# Designing a minibinder against ribosome-recycling factor

The target is ribosome-recycling factor from Mycoplasma capricolum subsp. capricolum, a protein that helps disassemble ribosomes after translation. The site includes a stretch of strand and loop from Y44 to P50, the nearby helical residues Q53 and I54, and a loop-to-helix segment from Y70 to N73.

Target sequence: MTDLILKNAELQMKETIDAYVIHLRQIRTGKASGAILDKVMVNYYGSLMPLNQISQITTPEPNLIIIKPYDRNVITEAVGAIHKADLGLNPISDATLIRIPIAPLTEDVRKNLVKKVHKELEGYKIRIRNIRRDAIDEIKKVENISKDLISDNEDKIQQITDKFIKQLDDLTKEKERELMTI

The starting binder has 64 residues and three helices: SPYLKFLRNVVKFIAKQKGISKKEAIELLLSKFEKAEKKHKDKEDQETLKELKKILREIKKEVE

Modelled complex:
């Protein structure tokens, strides 16, 4: 009975971590990445094709994306598709390449993103602590449970909680490092 | 050739997207390349399309 309660709490905490990882990925670091173009679809001779399937996409510098279509005849369609995606990008093309300059994040924007990440971290920590509290409440409702068994399970859920809080902190520290790296 | 992997991927996507065979996707694409080749005056663009057609015909032999 109590083992199932602890297992369910751990699963919910893991789901909370997974949600935080997905959320952190959505926060751009301001460095050039081909991933920004993953959803760009290009009309290639009557068929919609992902840009990254018909082009070599590289980031030779932190502030520059280079797109080299395998078929240079598609460059006009590719530029139009990038504009249609409305990503705030300013592609510049020639006969063979598309160049996308990526403006670096200003110091003020970087500081605001770090503050946002920390605010959101506290929300995720609250979710973890709420899962712990609900698990403890469930343990105390088990029929004929001894005081010693309650205390043992409270210690176990606290250890599980501390593990996931540390994971949240570690993920946040890595994201801060990415945001502060030029 | 960098075009071989590229064209295999294009054929696969067209076939899946249109619900047709790889052979049918290849024939469709060859027709489009031939039409585009006639319209282009740039020598490099024409040579690129000729190379793409050559490789696409090689892929057609693989699916047969």
């Amino acid at each position: 009975m109590t083992d199932l309660i602890l297992k369910n709490a751990e699963l919910q905490m893991k789901e909370t971590i997974d949600a935080y990882v997905i959320h952190l990925r959505q926060i751009r670091t301001g460095k050039a990445s081909g991933a920004i173009l993953d959803k760009v679809m290009v009309n290639y001779y009557g068929s919609l094709m992902p840009l990254n399937q018909i082009s070599q996409i590289t980031t030779p510098e932190p502030n520059l994306i280079i797109i080299k279509p395998y078929d240079r005849n598609v460059i006009t369609e590719a530029v139009g598709a990038i504009h249609k995606a409305d990503l705030g990008l300013n592609p510049i093309s020639d006969a063979t390449l598309i160049r996308i300059p990526i403006a670096p994040l200003t110091e003020d924007v970087r500081k605001n993103l770090v503050k946002k990440v920390h605010k959101e971290l506290e929300g995720y920590k609250i979710r973890i602590r709420n899962i712990r509290r609900d698990a403890i409440d469930e343990i105390k409702k088990v029929e004929n449970i001894s005081k010693d068994l309650i205390s043992d399970n409270e210690d176990k859920i606290q250890q599980i909680t501390d593990k996931f809080i540390k994971q949240l902190d570690d993920l946040t520290k890595e994201k801060e490092r990415e945001l502060m790296t030029i | 050739s960098p075009y071989l992997k590229f064209l295999r991927n294009v054929v696969k996507f067209i076939a899946k997207q249109k619900g047709i065979s790889k052979k049918e996707a290849i024939e469709l694409l060859l027709s489009k390349f031939e039409k585009a080749e006639k319209k282009h005056k740039d020598k490099e663009d024409q040579e690129t399309l000729k190379e793409l057609k050559k490789i696409l015909r090689e892929i057609k032999k693989e699916v047969e």

All structures and effects here come from computation, not from experiment. Each variant is built on the running best, and mutations always refer to the binder.

## N9R/F33K

Q: What does N9R/F33K do to the starting design?

A: Computed binding goes down. In helix 1, R9 turns a faint contact with target Q53 into hydrogen bonds. In helix 2, F33 lay against target Y44 and Y45; K33 still touches Y45, hydrogen-bonds to Y44 and forms a salt bridge with D71, while binder A36 loses Y45. The polar gains may not repay the loss of an aromatic ring.

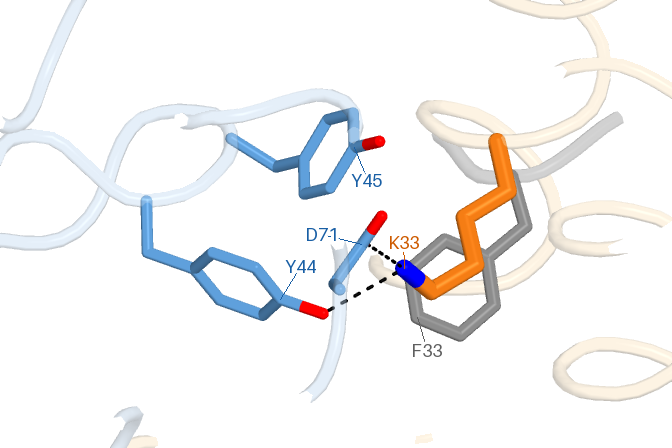
F33K beside target Y44, Y45 and D71, with the old side chain gray, the new one orange and target residues blue. In every panel, a dashed line is a polar contact in that particular model; the description keeps to bonds found in a majority of the models.

## V10A/K18E

Q: How does V10A/K18E fare?

A: The predicted effect is strongly negative. In helix 1, V10 rested on target Y44 and M49, and K18 only grazed G46 and S47. The variant cannot be placed reliably, so its contacts are unknown. Alanine may underfill the hydrophobic space, though the charge reversal could also matter.

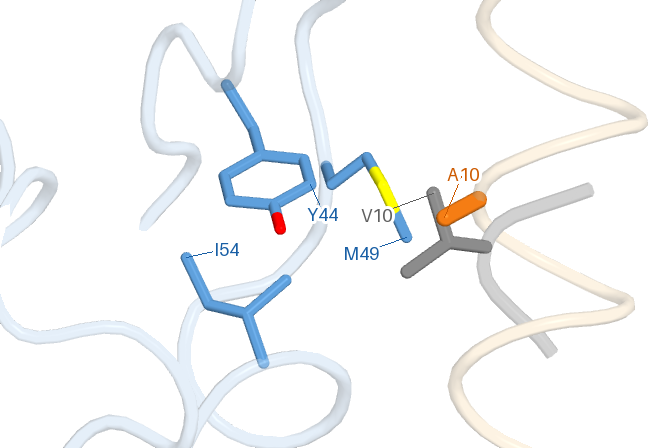
V10A with target Y44, M49 and I54.

## L29N/E44Q

Q: What follows from L29N/E44Q?

A: Computed binding falls sharply, and no dependable pose emerges. L29 in helix 2 lightly touched target Y44 and Y45, while E44 in helix 3 formed a salt bridge with R72. Losing either the leucine's hydrophobic bulk or the glutamate's charge could be responsible.

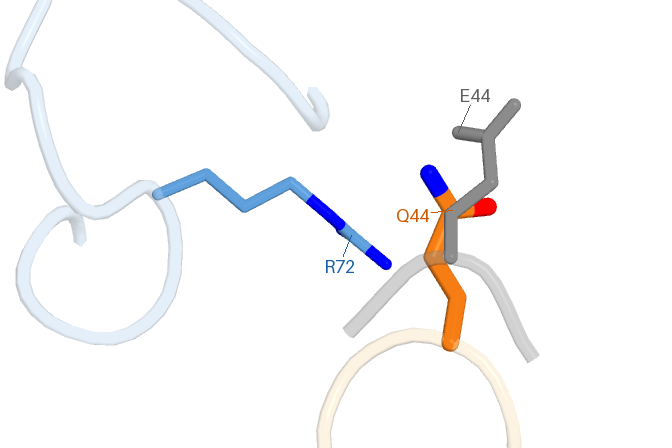
E44Q with target R72.

## Y3Q/Q17K

Q: What is the effect of Y3Q/Q17K?

A: Computed binding is essentially unchanged, and the starting design stays. In helix 1, Q3 only brushes target Y70, where Y3 sat firmly, and K17 loses the hydrogen bond to the backbone of target L48. Meanwhile binder D45 gains a backbone hydrogen bond to N73 and T48 settles against R72, perhaps offsetting the losses.

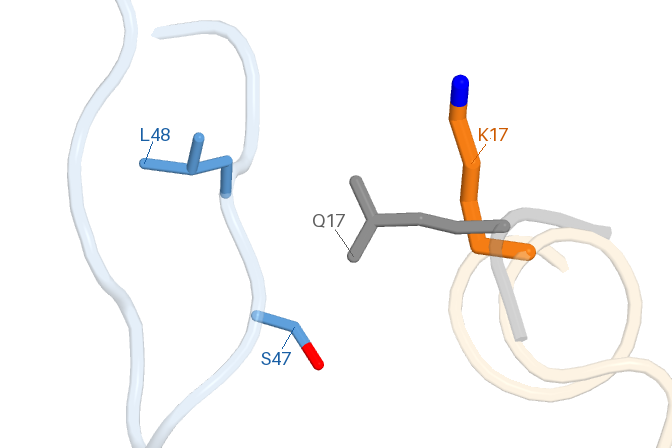
Q17K with target S47 and L48.

## T48V

Q: What happens with T48V?

A: Computed binding goes up, making this the running best. In helix 3, T48 scarcely reached target D71 and R72, whereas V48 rests against R72. Binder D45 also gains a backbone hydrogen bond to N73. Swapping a hydroxyl for a methyl probably suits the nonpolar stem of the arginine.

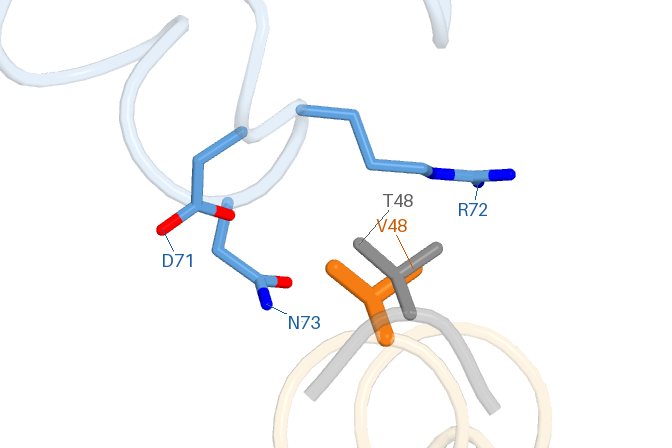
T48V with target D71, R72 and N73.

## F13M/H40L

Q: How does F13M/H40L compare?

A: The predicted effect is positive, and both mutations are carried forward. In helix 1, M13 keeps the phenylalanine's contacts with target M49 and P50 and also reaches Q53, plausibly through its flexibility. Loop residue 40 only skims N73 before and after. Binder Y3 gains contact with target Y70, while L49 loses Y45. Neither mutation can be credited alone.

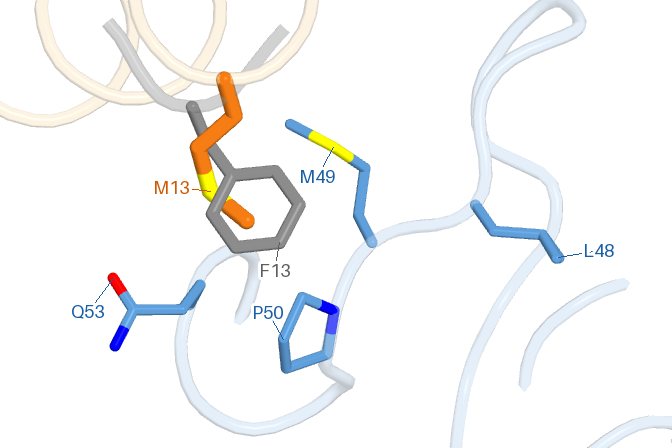
F13M with target L48, M49, P50 and Q53.

## Q17F

Q: What does Q17F do?

A: Computed binding goes down. In helix 1, Q17 hydrogen-bonded to the backbone of target L48; phenylalanine cannot, and hardly meets that residue. An exposed strand edge probably suits an amide better than a ring. The earlier lysine variant lost this bond without a net cost, so the bond may be only part of the explanation.

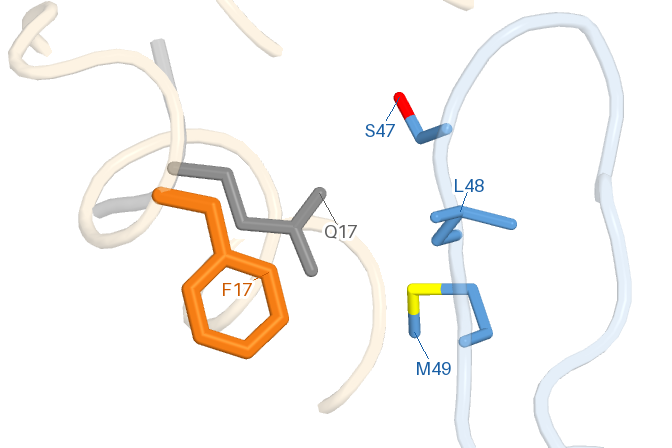
Q17F with target S47, L48 and M49.

## V10L/D45P

Q: What comes of V10L/D45P?

A: The predicted effect is negative and large. L10 touches target M49 as well as Y44, which the valine contacts in this model. In helix 3, P45 gives up the aspartate's salt bridge with R72 and backbone hydrogen bond to N73, keeping only a faint touch. Proline lacks a backbone NH and may distort the helix, but leucine could share the blame.

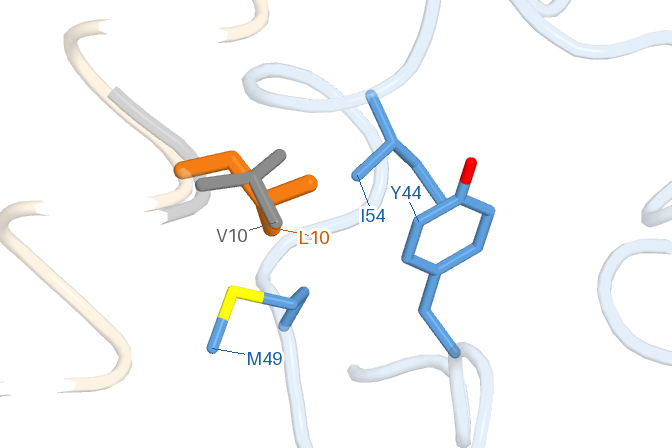
V10L with target Y44, M49 and I54.

## L29K/K32E

Q: How does L29K/K32E perform?

A: Computed binding drops steeply. In helix 2, K29 replaces light contacts with hydrogen bonds to target S47 and the backbone of Y44 and Y45. E32 lies against Y45 as the lysine did. Binder L49 gains target Y45, and Y3 loses Y70. These contacts do not explain the drop; partly burying a charge at position 29 is one possibility.

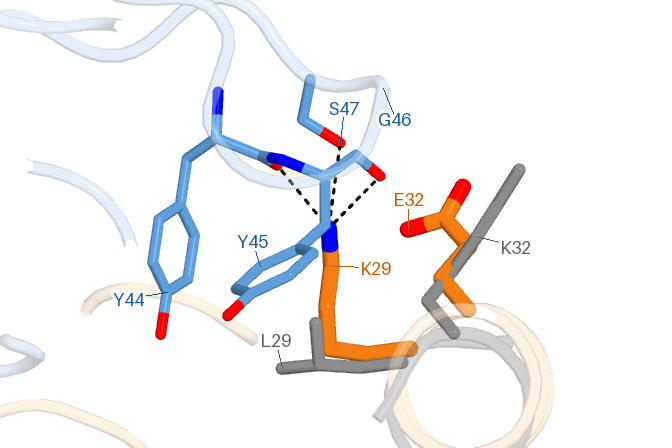
L29K/K32E with target Y44, Y45, G46 and S47.

## D45N/L52H

Q: What is the result of D45N/L52H?

A: Computed binding rises, and this becomes the running best. In helix 3, N45 trades the salt bridge with target R72 for close contact, keeping its fit against N73 and the backbone hydrogen bond. H52 sits against D71 as the leucine did, and binder L49 gains target Y45. Position 45 apparently needs no charge, and histidine may suit an acidic neighbor, though their contributions are not separated.

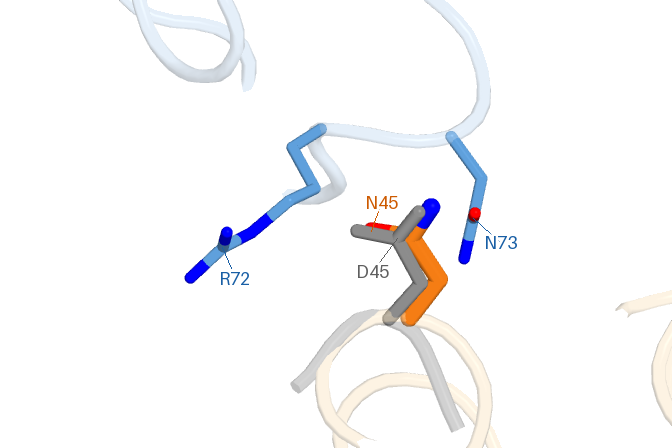
D45N with target R72 and N73.

## V10L/K32I

Q: What does V10L/K32I change?

A: Computed binding goes far down. L10 keeps target Y44 but loses M49, while I32 still meets Y45. Binder F6 loses Y44, A36 loses Y45, and I14 shifts from S47 to M49, although L40 gains N73 and H52 hydrogen-bonds to the backbone of Y70. Both leucine variants fare poorly, suggesting that extra length at position 10 disturbs the fit, but neither isolates it.

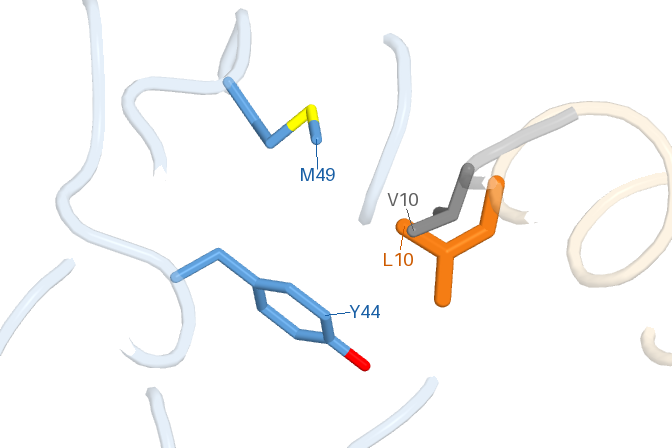
V10L with target Y44 and M49.

## V10W

Q: And V10W?

A: The predicted effect is strongly negative. Valine nestled against target Y44 and M49, but with tryptophan no reliable binding pose is found. The ring is probably too large. Together with the alanine and leucine variants, this suggests a space closely matched to valine.

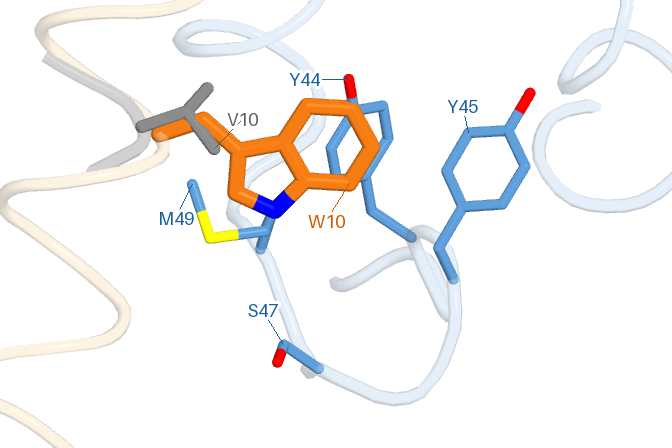
V10W, laid onto the earlier design's pose, with target Y44, Y45, S47 and M49.

## L29I

Q: How does L29I turn out?

A: Computed binding holds about level, and leucine stays. L29 only grazed target Y44, and I29 has no consistent target contact. Since the variants with polar residues here fared badly, this position may mainly support the binder's own hydrophobic core.

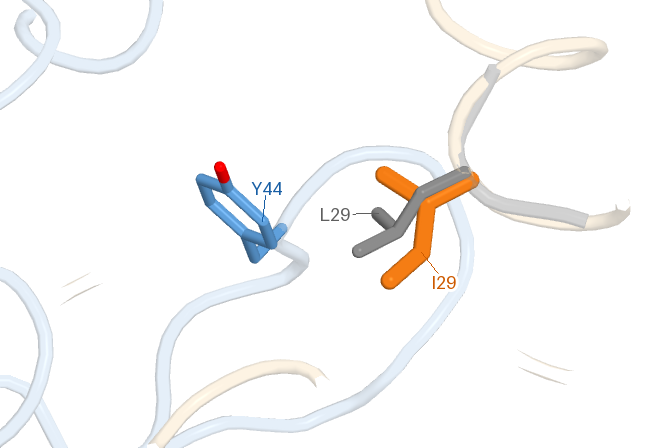
L29I with target Y44.

## F6I/L29E

Q: What happens with F6I/L29E?

A: Computed binding plunges, leaving no trustworthy pose. F6 in helix 1 spanned target Y44, I54 and Y70, which the smaller isoleucine may be unable to do. E29 also puts a charge in place of the leucine near Y44. Either could be the cause.

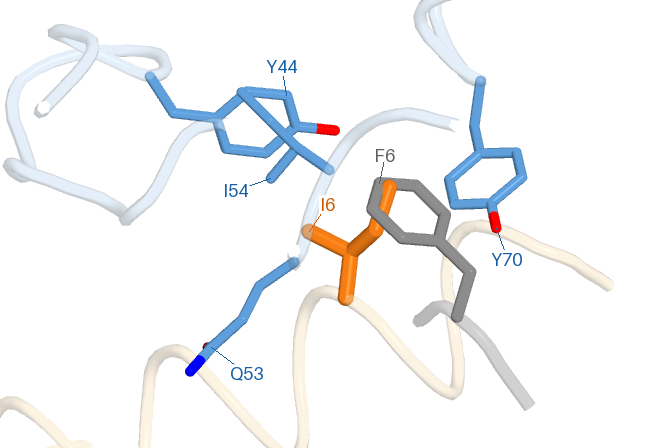
F6I with target Y44, Q53, I54 and Y70.

## F33H

Q: What is the effect of F33H?

A: There is a large negative predicted effect. H33 keeps target Y45 but loses Y44. Binder V10 loses M49 and A36 loses Y45, while I14 moves from S47 to M49 and H52 gains a hydrogen bond to the backbone of Y70. As with lysine, a more polar side chain seems a poor substitute for phenylalanine against these tyrosines.

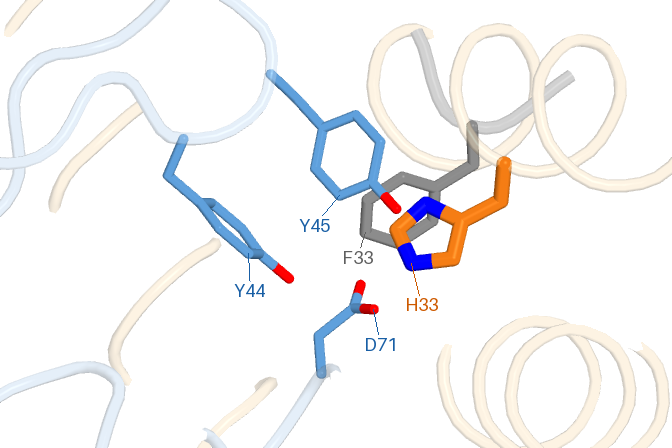
F33H with target Y44, Y45 and D71.

## The resulting design

The overall best carries F13M/H40L/D45N/T48V/L52H. Its computed binding is far above that of the start, and its interface is predicted with confidence.

Final sequence: SPYLKFLRNVVKMIAKQKGISKKEAIELLLSKFEKAEKKLKDKENQEVLKEHKKILREIKKEVE

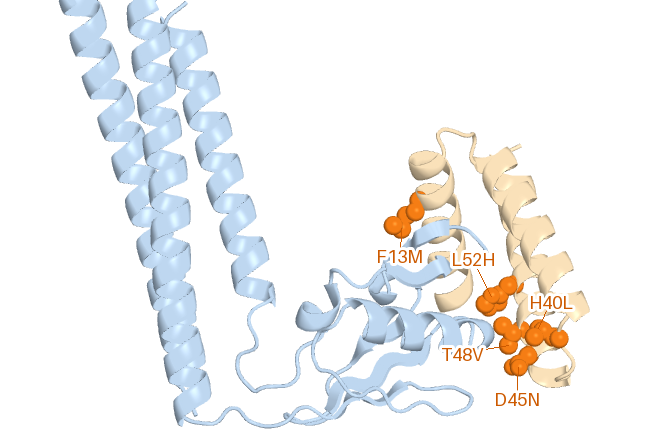
The whole final complex, with the target pale blue, the binder pale orange and side chains that differ from the start as orange spheres.

## What this target wants

The predictions favor a closely fitted hydrophobic face around target Y44, Y45 and M49. It is built from aromatic binder residues F6 and F33 and a compact valine at position 10, with K32, A36 and L49 also lining Y45. Methionine at 13 and the amide of Q17 suit the target strand, and leucine or isoleucine serves at 29.

Along target D71 to N73, the predictions favor valine at binder position 48 and the pairing of N45 with H52, alongside the salt bridge from E44 to R72.

They disfavor resizing position 10, polar residues at 33 and phenylalanine at 17. Paired mutations also suggest avoiding polar residues at 29, a smaller residue at 6 and proline at 45. Variants that add hydrogen bonds at the expense of hydrophobic side chains are predicted to bind less well.